The target is a bacterial ribosomal-protein-alanine N-acetyltransferase.

Target sequence: MGYKLDKDEIKNGYTTEAVKRGIDIIFNDFKLHRIEANIMPKNKPSLKVVEKLGFYNEGIAYKYLKINGKWEDHIHMVLLNDKV

Starting antibody Fv, numbered sequentially along each chain: VH: QVQLTESGPGLVAPSQSLSITCTVSGFSLDNTNVHWVRQPPGKGLEWLVVILPGGGAKYNSALKSRLSISKDNSKSQVFLKMNSLQTDDTAMYYCARGASLDYWGQGTTLTVSS VL: DIELTQSPATLSVTPGDSVSLSCRASQSIYGLLHWYQQKSHESPRLLIKYADDLESGIPSRFSGSGSGTDFTLSINSVETEDFGMYFCQQSLRPPFTFGGGTKLEIK

Predicted starting complex, target first:
Amino acid sequence: MGYKLDKDEIKNGYTTEAVKRGIDIIFNDFKLHRIEANIMPKNKPSLKVVEKLGFYNEGIAYKYLKINGKWEDHIHMVLLNDKV
Amino acid sequence: QVQLTESGPGLVAPSQSLSITCTVSGFSLDNTNVHWVRQPPGKGLEWLVVILPGGGAKYNSALKSRLSISKDNSKSQVFLKMNSLQTDDTAMYYCARGASLDYWGQGTTLTVSS
Amino acid sequence: DIELTQSPATLSVTPGDSVSLSCRASQSIYGLLHWYQQKSHESPRLLIKYADDLESGIPSRFSGSGSGTDFTLSINSVETEDFGMYFCQQSLRPPFTFGGGTKLEIK
């Protein structure tokens, strides 16, 4: 079981620090083993934030979510909690 | 002041194994990817492997049967092993961090020769 | 695997010239392309991340552009310290491949 950061959380351009606090809550308080940030490739700010936090690119999900009537590709950026 | 430092044996005979260590400072292996990249003399860069914060790894499939990677987060060390060395494994071996490889070590030279 | 093709293989210029180096991907990598400089006997150094984002501490004469499959590194008014090898790398999916490099050399 894991957690997914949705488009709206990433689209709003949350700071690295805000995302890191969310990760700490998810991993330490909720004891989940995986966080997945599914980010549209054009969203460079969000990609840079999760990169700084150690997320790795697990691959591209073609036509992952329907946004404004169109199926859009997303990059699966993943962080694992090896303590669970 | 992020730093990565590689150390290894320098010279190894064919068919033997390589063991090299990347020692890091200024960041935590608990939340940062570390990659190994090699460069044969006078040639380009070849990506080898990444080790993830959780300890899993993704290998270059061309070398996967001969590579293994591990780490000790408490010692800030990443370990690369390569088996069945051949002369064309002669190269500079680097470790580097992150998805955009923003910091690199100085590299350690491996020469495979009898 | 995603292949990256860099051209030209060698680019001979005089200091003060402006140059462009090409990197082409075998499939779309969106903006997940990074540029590195490697001077003789040194480790690679990150110049540009995510196609066009200049890394801190890199001179502003360097810039990047492109998306999808076609990417360009531009050096406005080359300086003597810029001579060396330039590599591109994609970070979309493993293996995180590099291009073959472009050698920037003095005329």

Every complex described here is modeled, and every binding outcome is a prediction drawn from those models.

## Candidate 1

What do VL Tyr30His, Tyr50Arg and Asp53Ser do together? Tyr30 hydrogen-bonds to target Asp73, Tyr50 lies along the target helix from Lys44 to Glu51, and Asp53 forms a salt bridge with target Lys48.

Prediction: The candidate greatly underperforms the starting design in silico, so the start remains the template, the best design so far. No reliable pose emerges. Removing an acid and adding arginine beside a lysine-rich helix may create repulsion.

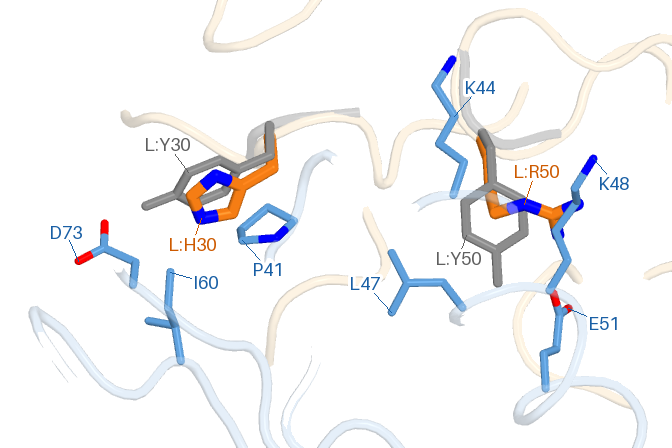
VL Tyr50Arg and Tyr30His are overlaid on the earlier pose near target Glu51 and Asp73, with old side chains gray, new ones orange and target residues blue. Here and below, any dashes link polar atoms that lie close in one sampled model; some don't hold up in repeat predictions, and the text doesn't count them.

## Candidate 2

How do VH Pro53Thr and Gly54Ala fare? Both original residues only graze target Leu80.

Prediction: The pair roughly matches the template in silico and is not kept. Thr53 rests against target Gly54 and Ala54 against target Asp82, but these added contacts bring no clear advantage.

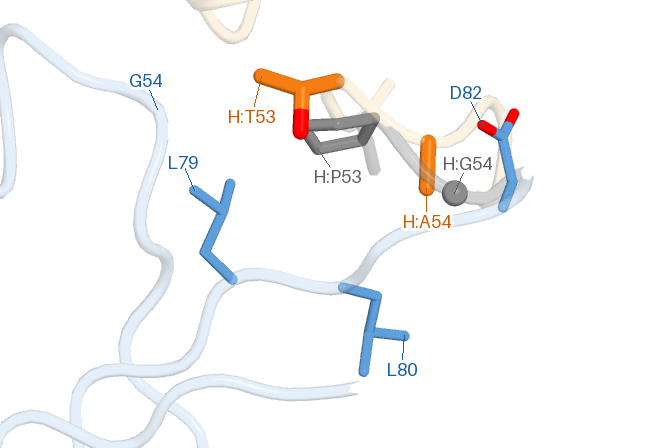
VH Pro53Thr and Gly54Ala appear beside target Gly54, Leu80 and Asp82.

## Candidate 3

What follows from VH Thr32Lys and Leu52Lys with VL Pro94Asp? Leu52 leans on target Tyr56, while the other two make no lasting contact.

Prediction: This combination outperforms the template in silico by a wide margin and takes its place. VH Lys32 hydrogen-bonds to the backbone of target Lys52, and VL Asp94 to target Tyr56. VH Lys52 keeps the Tyr56 contact and adds a salt bridge to target Glu58. Lysine probably suits this spot because its hydrocarbon stem can cover a ring while its tip reaches an acid, though no single replacement can be credited.

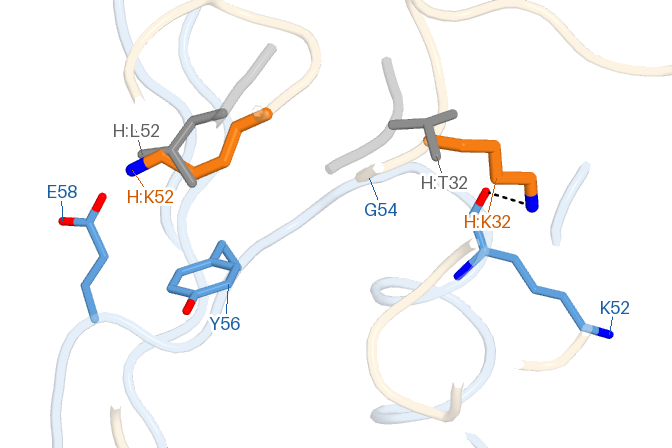
VH Leu52Lys and Thr32Lys are shown with target Lys52, Tyr56 and Glu58.

## Candidate 4

What happens with VH Asn31Lys and VL Asp52Asn? Asn31 shares a backbone hydrogen bond with target Gly54, and Asp52 pairs with the charge of target Lys44.

Prediction: The candidate underperforms in silico and is dropped. Lys31 loses the backbone bond, and Asn52 holds target Lys44 by a hydrogen bond instead of a salt bridge. Either loss could contribute.

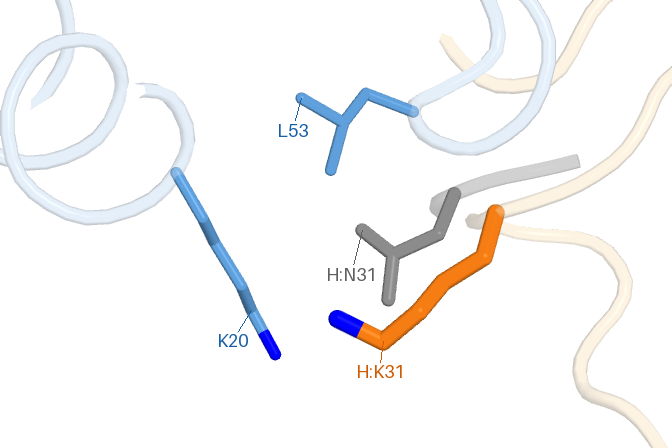
VH Asn31Lys is drawn near target Lys20 and Leu53.

## Candidate 5

What is the effect of VL Leu32Ile and Leu92Ile? Leu32 touches target Ile75, while Leu92 touches target Ile60 and bonds through its backbone to target Asn57.

Prediction: Performance is about level in silico, and the template stands. Those contacts survive, and Ile92 also reaches target Ile75. This hydrophobic patch seems to accept either branching pattern.

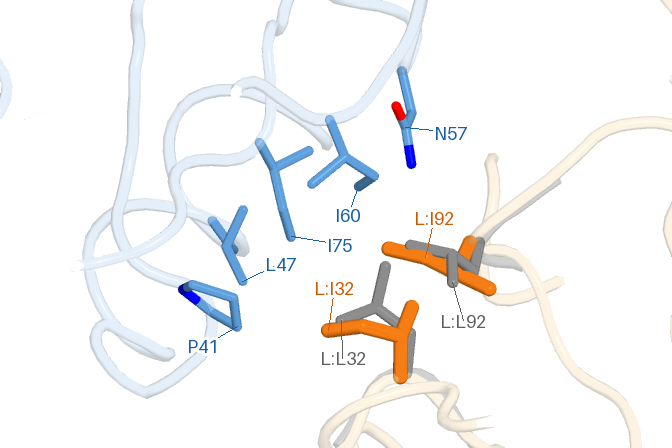
VL Leu92Ile and Leu32Ile appear with target Asn57, Ile60 and Ile75.

## Candidate 6

How does VH Val50Asp fare alongside VL Leu92Tyr and Asp94Glu? Val50 and Asp94 both contact target Tyr56, and Leu92 sits against target Ile60.

Prediction: The set underperforms in silico and is discarded. The pose moves, and although Tyr92 bonds to target Asp73, neither new acid finds a steady partner. VH residues 31 to 33 also lose hydrogen bonds to the target backbone. Disturbing the snug surroundings of target Tyr56 is a plausible cause.

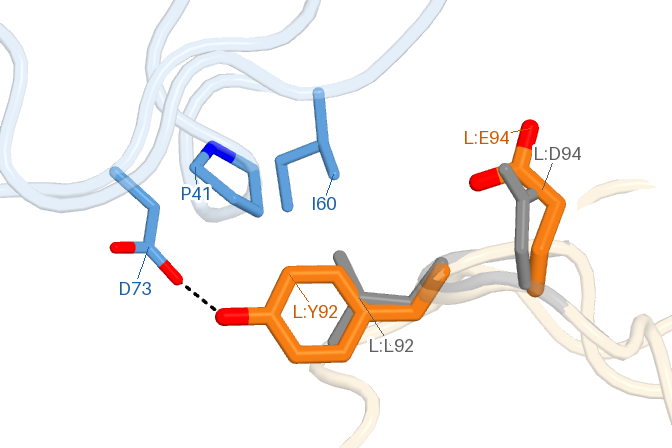
VL Leu92Tyr and Asp94Glu are shown with target Pro41, Ile60 and Asp73, the old binder overlaid on the new pose.

## Candidate 7

What comes of VH Asn33Phe with VL Tyr30Ile and Asp53Tyr? Asn33 bonds to the target backbone at Gly54 and Phe55, Tyr30 bonds to target Asp73, and Asp53 pairs with target Lys48.

Prediction: In silico it underperforms badly, leaving the template unchanged. The model cannot place it with confidence. Each replacement removes a polar group that had a partner, which may explain the result.

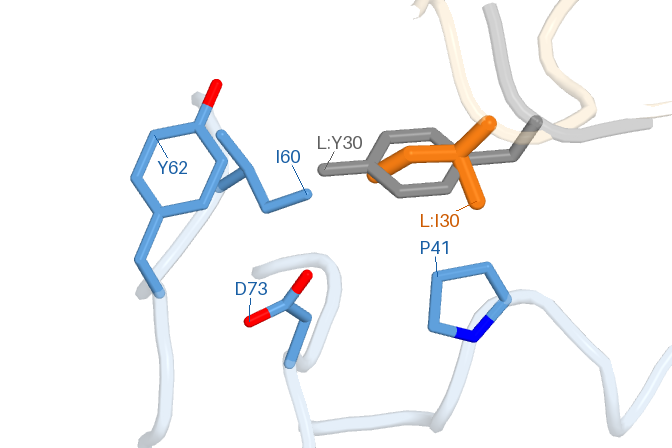
VL Tyr30Ile is drawn with target Pro41, Tyr62 and Asp73.

## Candidate 8

What does VH Gly54Ala do alone? The glycine lies at the edge of contact with target Leu80 and Asp82.

Prediction: It outperforms the template in silico and is carried forward. Alanine settles against both residues, its methyl group probably filling a small gap. Candidate 2 showed no such gain, but there it came with VH Pro53Thr on an earlier template.

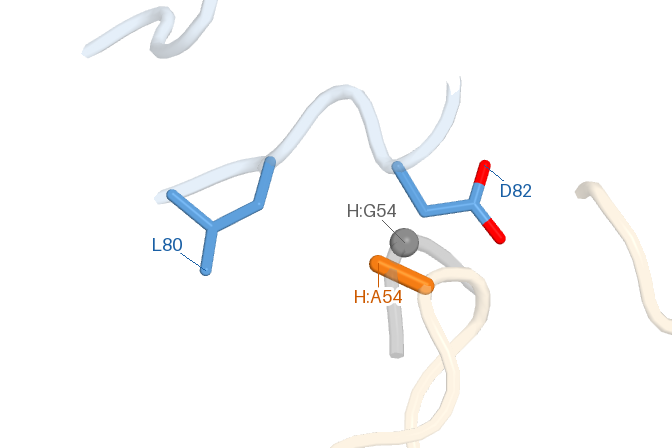
VH Gly54Ala appears beside target Leu80 and Asp82.

## Candidate 9

How do VH Asn33Ile and VL Tyr50Glu compare with the template? Asn33 bonds to the target backbone, and Tyr50 covers target Lys44, Leu47, Lys48 and Glu51.

Prediction: They underperform heavily in silico and are not kept. With no trustworthy pose, the reasons are conjecture: isoleucine's side chain cannot hydrogen-bond, and glutamate trades a broad ring for a negative charge near target Glu51.

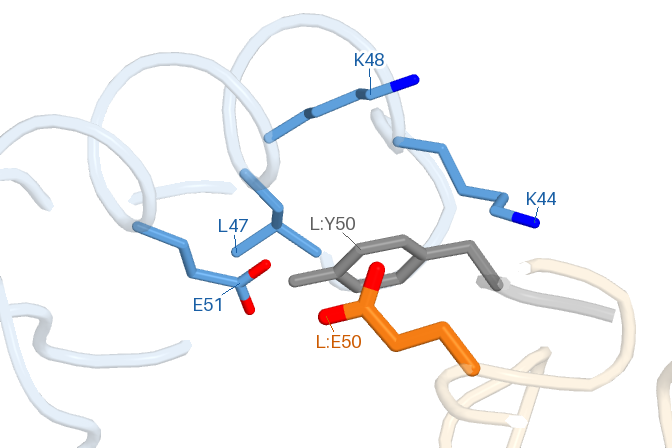
VL Tyr50Glu is shown with target Lys44, Leu47, Lys48 and Glu51.

## Candidate 10

What about VH Asn31Ser and Pro53Ser? Asn31 has its backbone bond to target Gly54, and Pro53 rests on target Gly54 and Leu79.

Prediction: The result is a near tie in silico, so the template stays. Both serines make only glancing contacts, and VH Ala54 leaves target Asp82. The backbone bond appears dispensable, which suggests that the lost salt bridge or the added lysine mattered more in candidate 4.

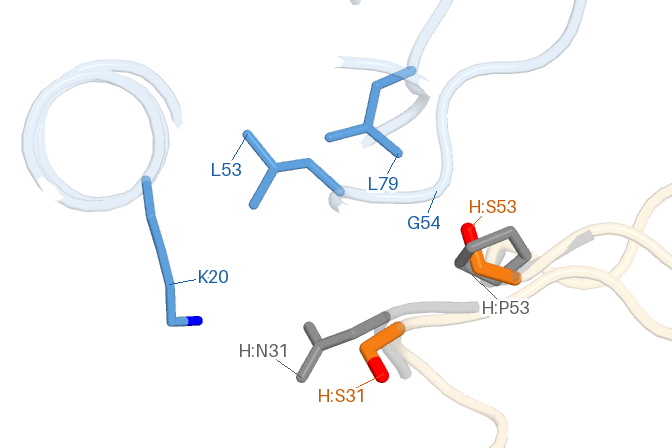
VH Asn31Ser and Pro53Ser appear near target Leu53, Gly54 and Leu79.

## Candidate 11

What results from VH Lys52Leu and Pro53Ala with VL Phe96Met? Lys52 engages target Tyr56 and Glu58, Pro53 meets target Gly54 and Leu79, and Phe96 brushes target Tyr56.

Prediction: The candidate sharply underperforms in silico and is set aside. Leu52 still touches target Tyr56 but cannot form the salt bridge, while Ala53 and Met96 hold no steady contact. Since VH position 53 tolerates serine and threonine, the lost charge pair is a likelier cause, though it is not tested alone.

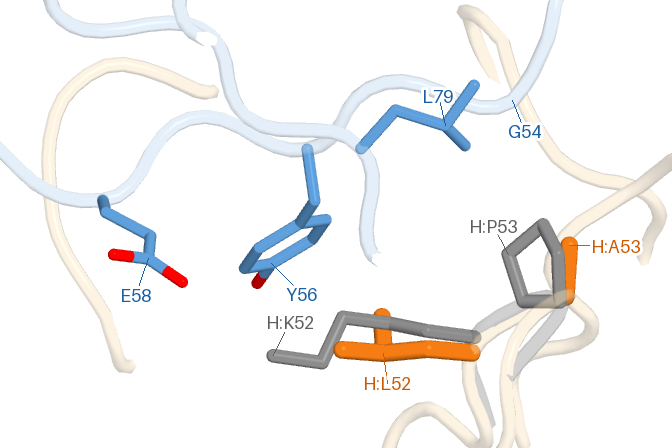
VH Lys52Leu and Pro53Ala are drawn with target Gly54, Tyr56 and Glu58.

## Candidate 12

Where do VH Asn31Asp and VL Asp94Leu lead? Asn31 bonds to target Gly54, and Asp94 to target Tyr56.

Prediction: By a large margin, the pair underperforms in silico, and the template is retained. Leu94 loses hold of the target, the binder shifts, and VH Lys32 and Asn33 lose their bonds to target Lys52 and Gly54. Together with candidate 6, this suggests that VL position 94 needs both aspartate's polarity and its short reach.

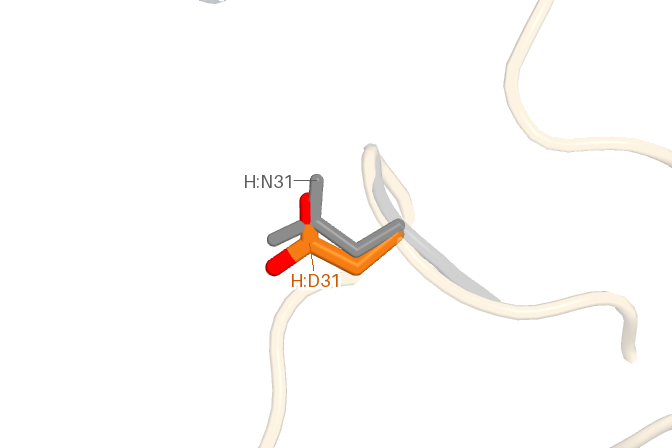
VH Asn31Asp is shown with the old binder overlaid on the new pose and no target residue close enough to draw.

## Candidate 13

How do VL Tyr30Lys, Tyr50Trp and Asp52Asn perform? The tyrosines hydrogen-bond to target Asp73 and Glu51 respectively, and Asp52 pairs with target Lys44.

Prediction: They underperform severely in silico and are dropped. No dependable pose is found. Keeping a ring at VL position 50 is not enough here, perhaps because two hydroxyls and an acid disappear at once.

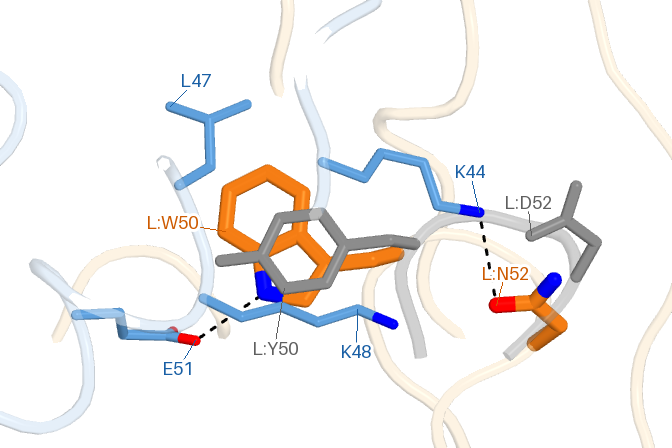
VL Tyr50Trp and Asp52Asn appear with target Lys44, Lys48 and Glu51.

## Candidate 14

What do VH Asn31Arg and Ala99Val bring? The original residues bond through their backbones to target Gly54 and Glu51 respectively.

Prediction: This candidate is about even with the template in silico and is not adopted. Both backbone bonds persist. Arg31 gains a salt bridge to target Asp24 but approaches target Lys20, so attraction and repulsion may cancel.

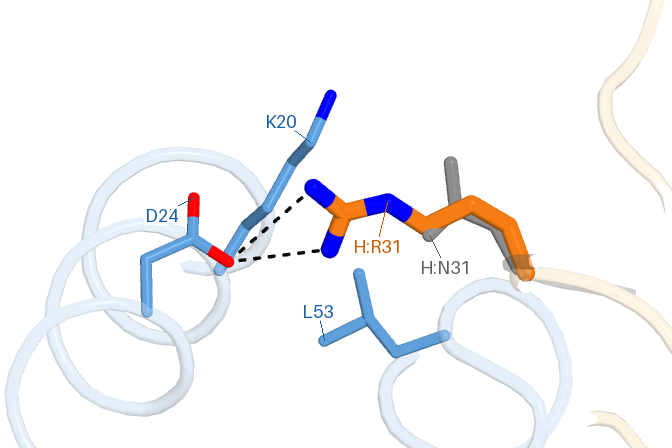
VH Asn31Arg is drawn near target Lys20 and Asp24.

## Candidate 15

What happens with VL Tyr30Val, Lys49Tyr and Asp52Phe? Tyr30 contacts target Pro41 and Asp73, the framework residue Lys49 skims target Lys48, and Asp52 pairs with target Lys44.

Prediction: The trio greatly underperforms in silico, and the template holds. Its placement is uncertain, but valine and phenylalanine presumably leave the two charged target residues Asp73 and Lys44 without polar partners.

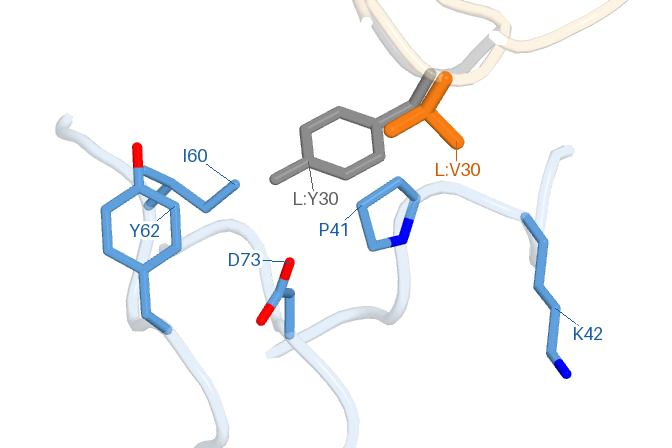
VL Tyr30Val is shown with target Pro41, Tyr62 and Asp73.

## Candidate 16

How do VH Asn33Met, Ala99His and Ser100Asn fare? Asn33 bonds to target Gly54 and Phe55, while Ala99 and Ser100 both bond to target Glu51.

Prediction: In silico they underperform by a long way and are discarded. Met33 lies against target Tyr56 instead of bonding to the backbone. His99 and Asn100 still meet target Glu51 but lose their backbone bonds to it. Nonpolar contact seems a poor substitute for this hydrogen-bond network.

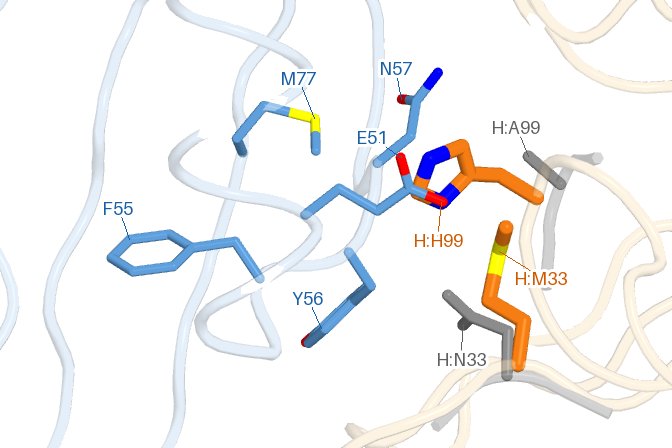
VH Asn33Met and Ala99His appear near target Glu51, Phe55 and Tyr56, the old binder overlaid on the new pose.

## Candidate 17

What is the effect of VH Pro53Thr and Gly98Asn? Pro53 rests on target Gly54 and Leu79, and Gly98 scarcely reaches target Glu51.

Prediction: The pair outperforms in silico and becomes the template. Thr53 keeps contact with target Gly54, and Asn98 presses against target Glu51. Elsewhere, VH Lys58 leaves target Tyr56 for a salt bridge with target Glu58, and VL Phe96 closes on that tyrosine. These gains may outweigh a lost backbone bond from VH Ala99 and the approach of VH Asp102 to the like-charged target Glu51. Neither replacement is tested alone.

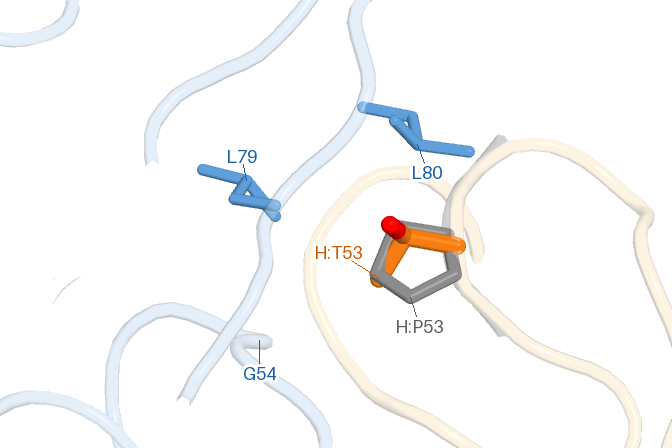
VH Pro53Thr is drawn with target Gly54, Leu79 and Leu80.

## What does this target want from a binder?

Candidate 17 is the best design overall and far outperforms the start in silico. It carries VH Thr32Lys, Leu52Lys, Pro53Thr, Gly54Ala and Gly98Asn, plus VL Pro94Asp.

Final sequence: VH: QVQLTESGPGLVAPSQSLSITCTVSGFSLDNKNVHWVRQPPGKGLEWLVVIKTAGGAKYNSALKSRLSISKDNSKSQVFLKMNSLQTDDTAMYYCARNASLDYWGQGTTLTVSS VL: DIELTQSPATLSVTPGDSVSLSCRASQSIYGLLHWYQQKSHESPRLLIKYADDLESGIPSRFSGSGSGTDFTLSINSVETEDFGMYFCQQSLRDPFTFGGGTKLEIK

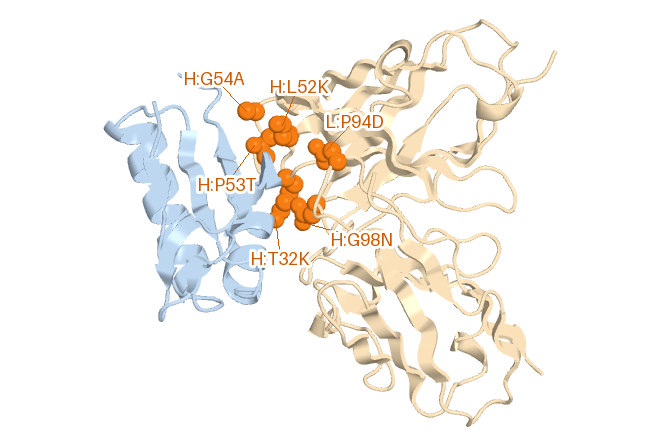
The final complex shows the target in pale blue and the binder in pale orange, with side chains that differ from the start as orange spheres.

Around target Tyr56 and Glu58, the predictions favor lysine at VH 52, a short acid at VL 94 and nonpolar valine at VH 50. They also favor VH Lys32 and Asn33 as hydrogen-bond partners for the target backbone, and a methyl group at VH 54, the only gain traced to a single replacement.

Along the target helix, the preferred designs keep VL Tyr50, acids at VL 52 and 53 facing the lysines, and polar VH Asn98 and Ser100 beside target Glu51. VL Tyr30 supplies a hydroxyl for target Asp73, and either leucine or isoleucine serves at VL 32 and 92. VH 31 and 53 allow some variety.

The predictions disfavor hydrophobic residues at VH 33, replacing VL Tyr30, Tyr50 or Asp94, and removing salt bridges, although each of these warnings rests on replacements made in combination.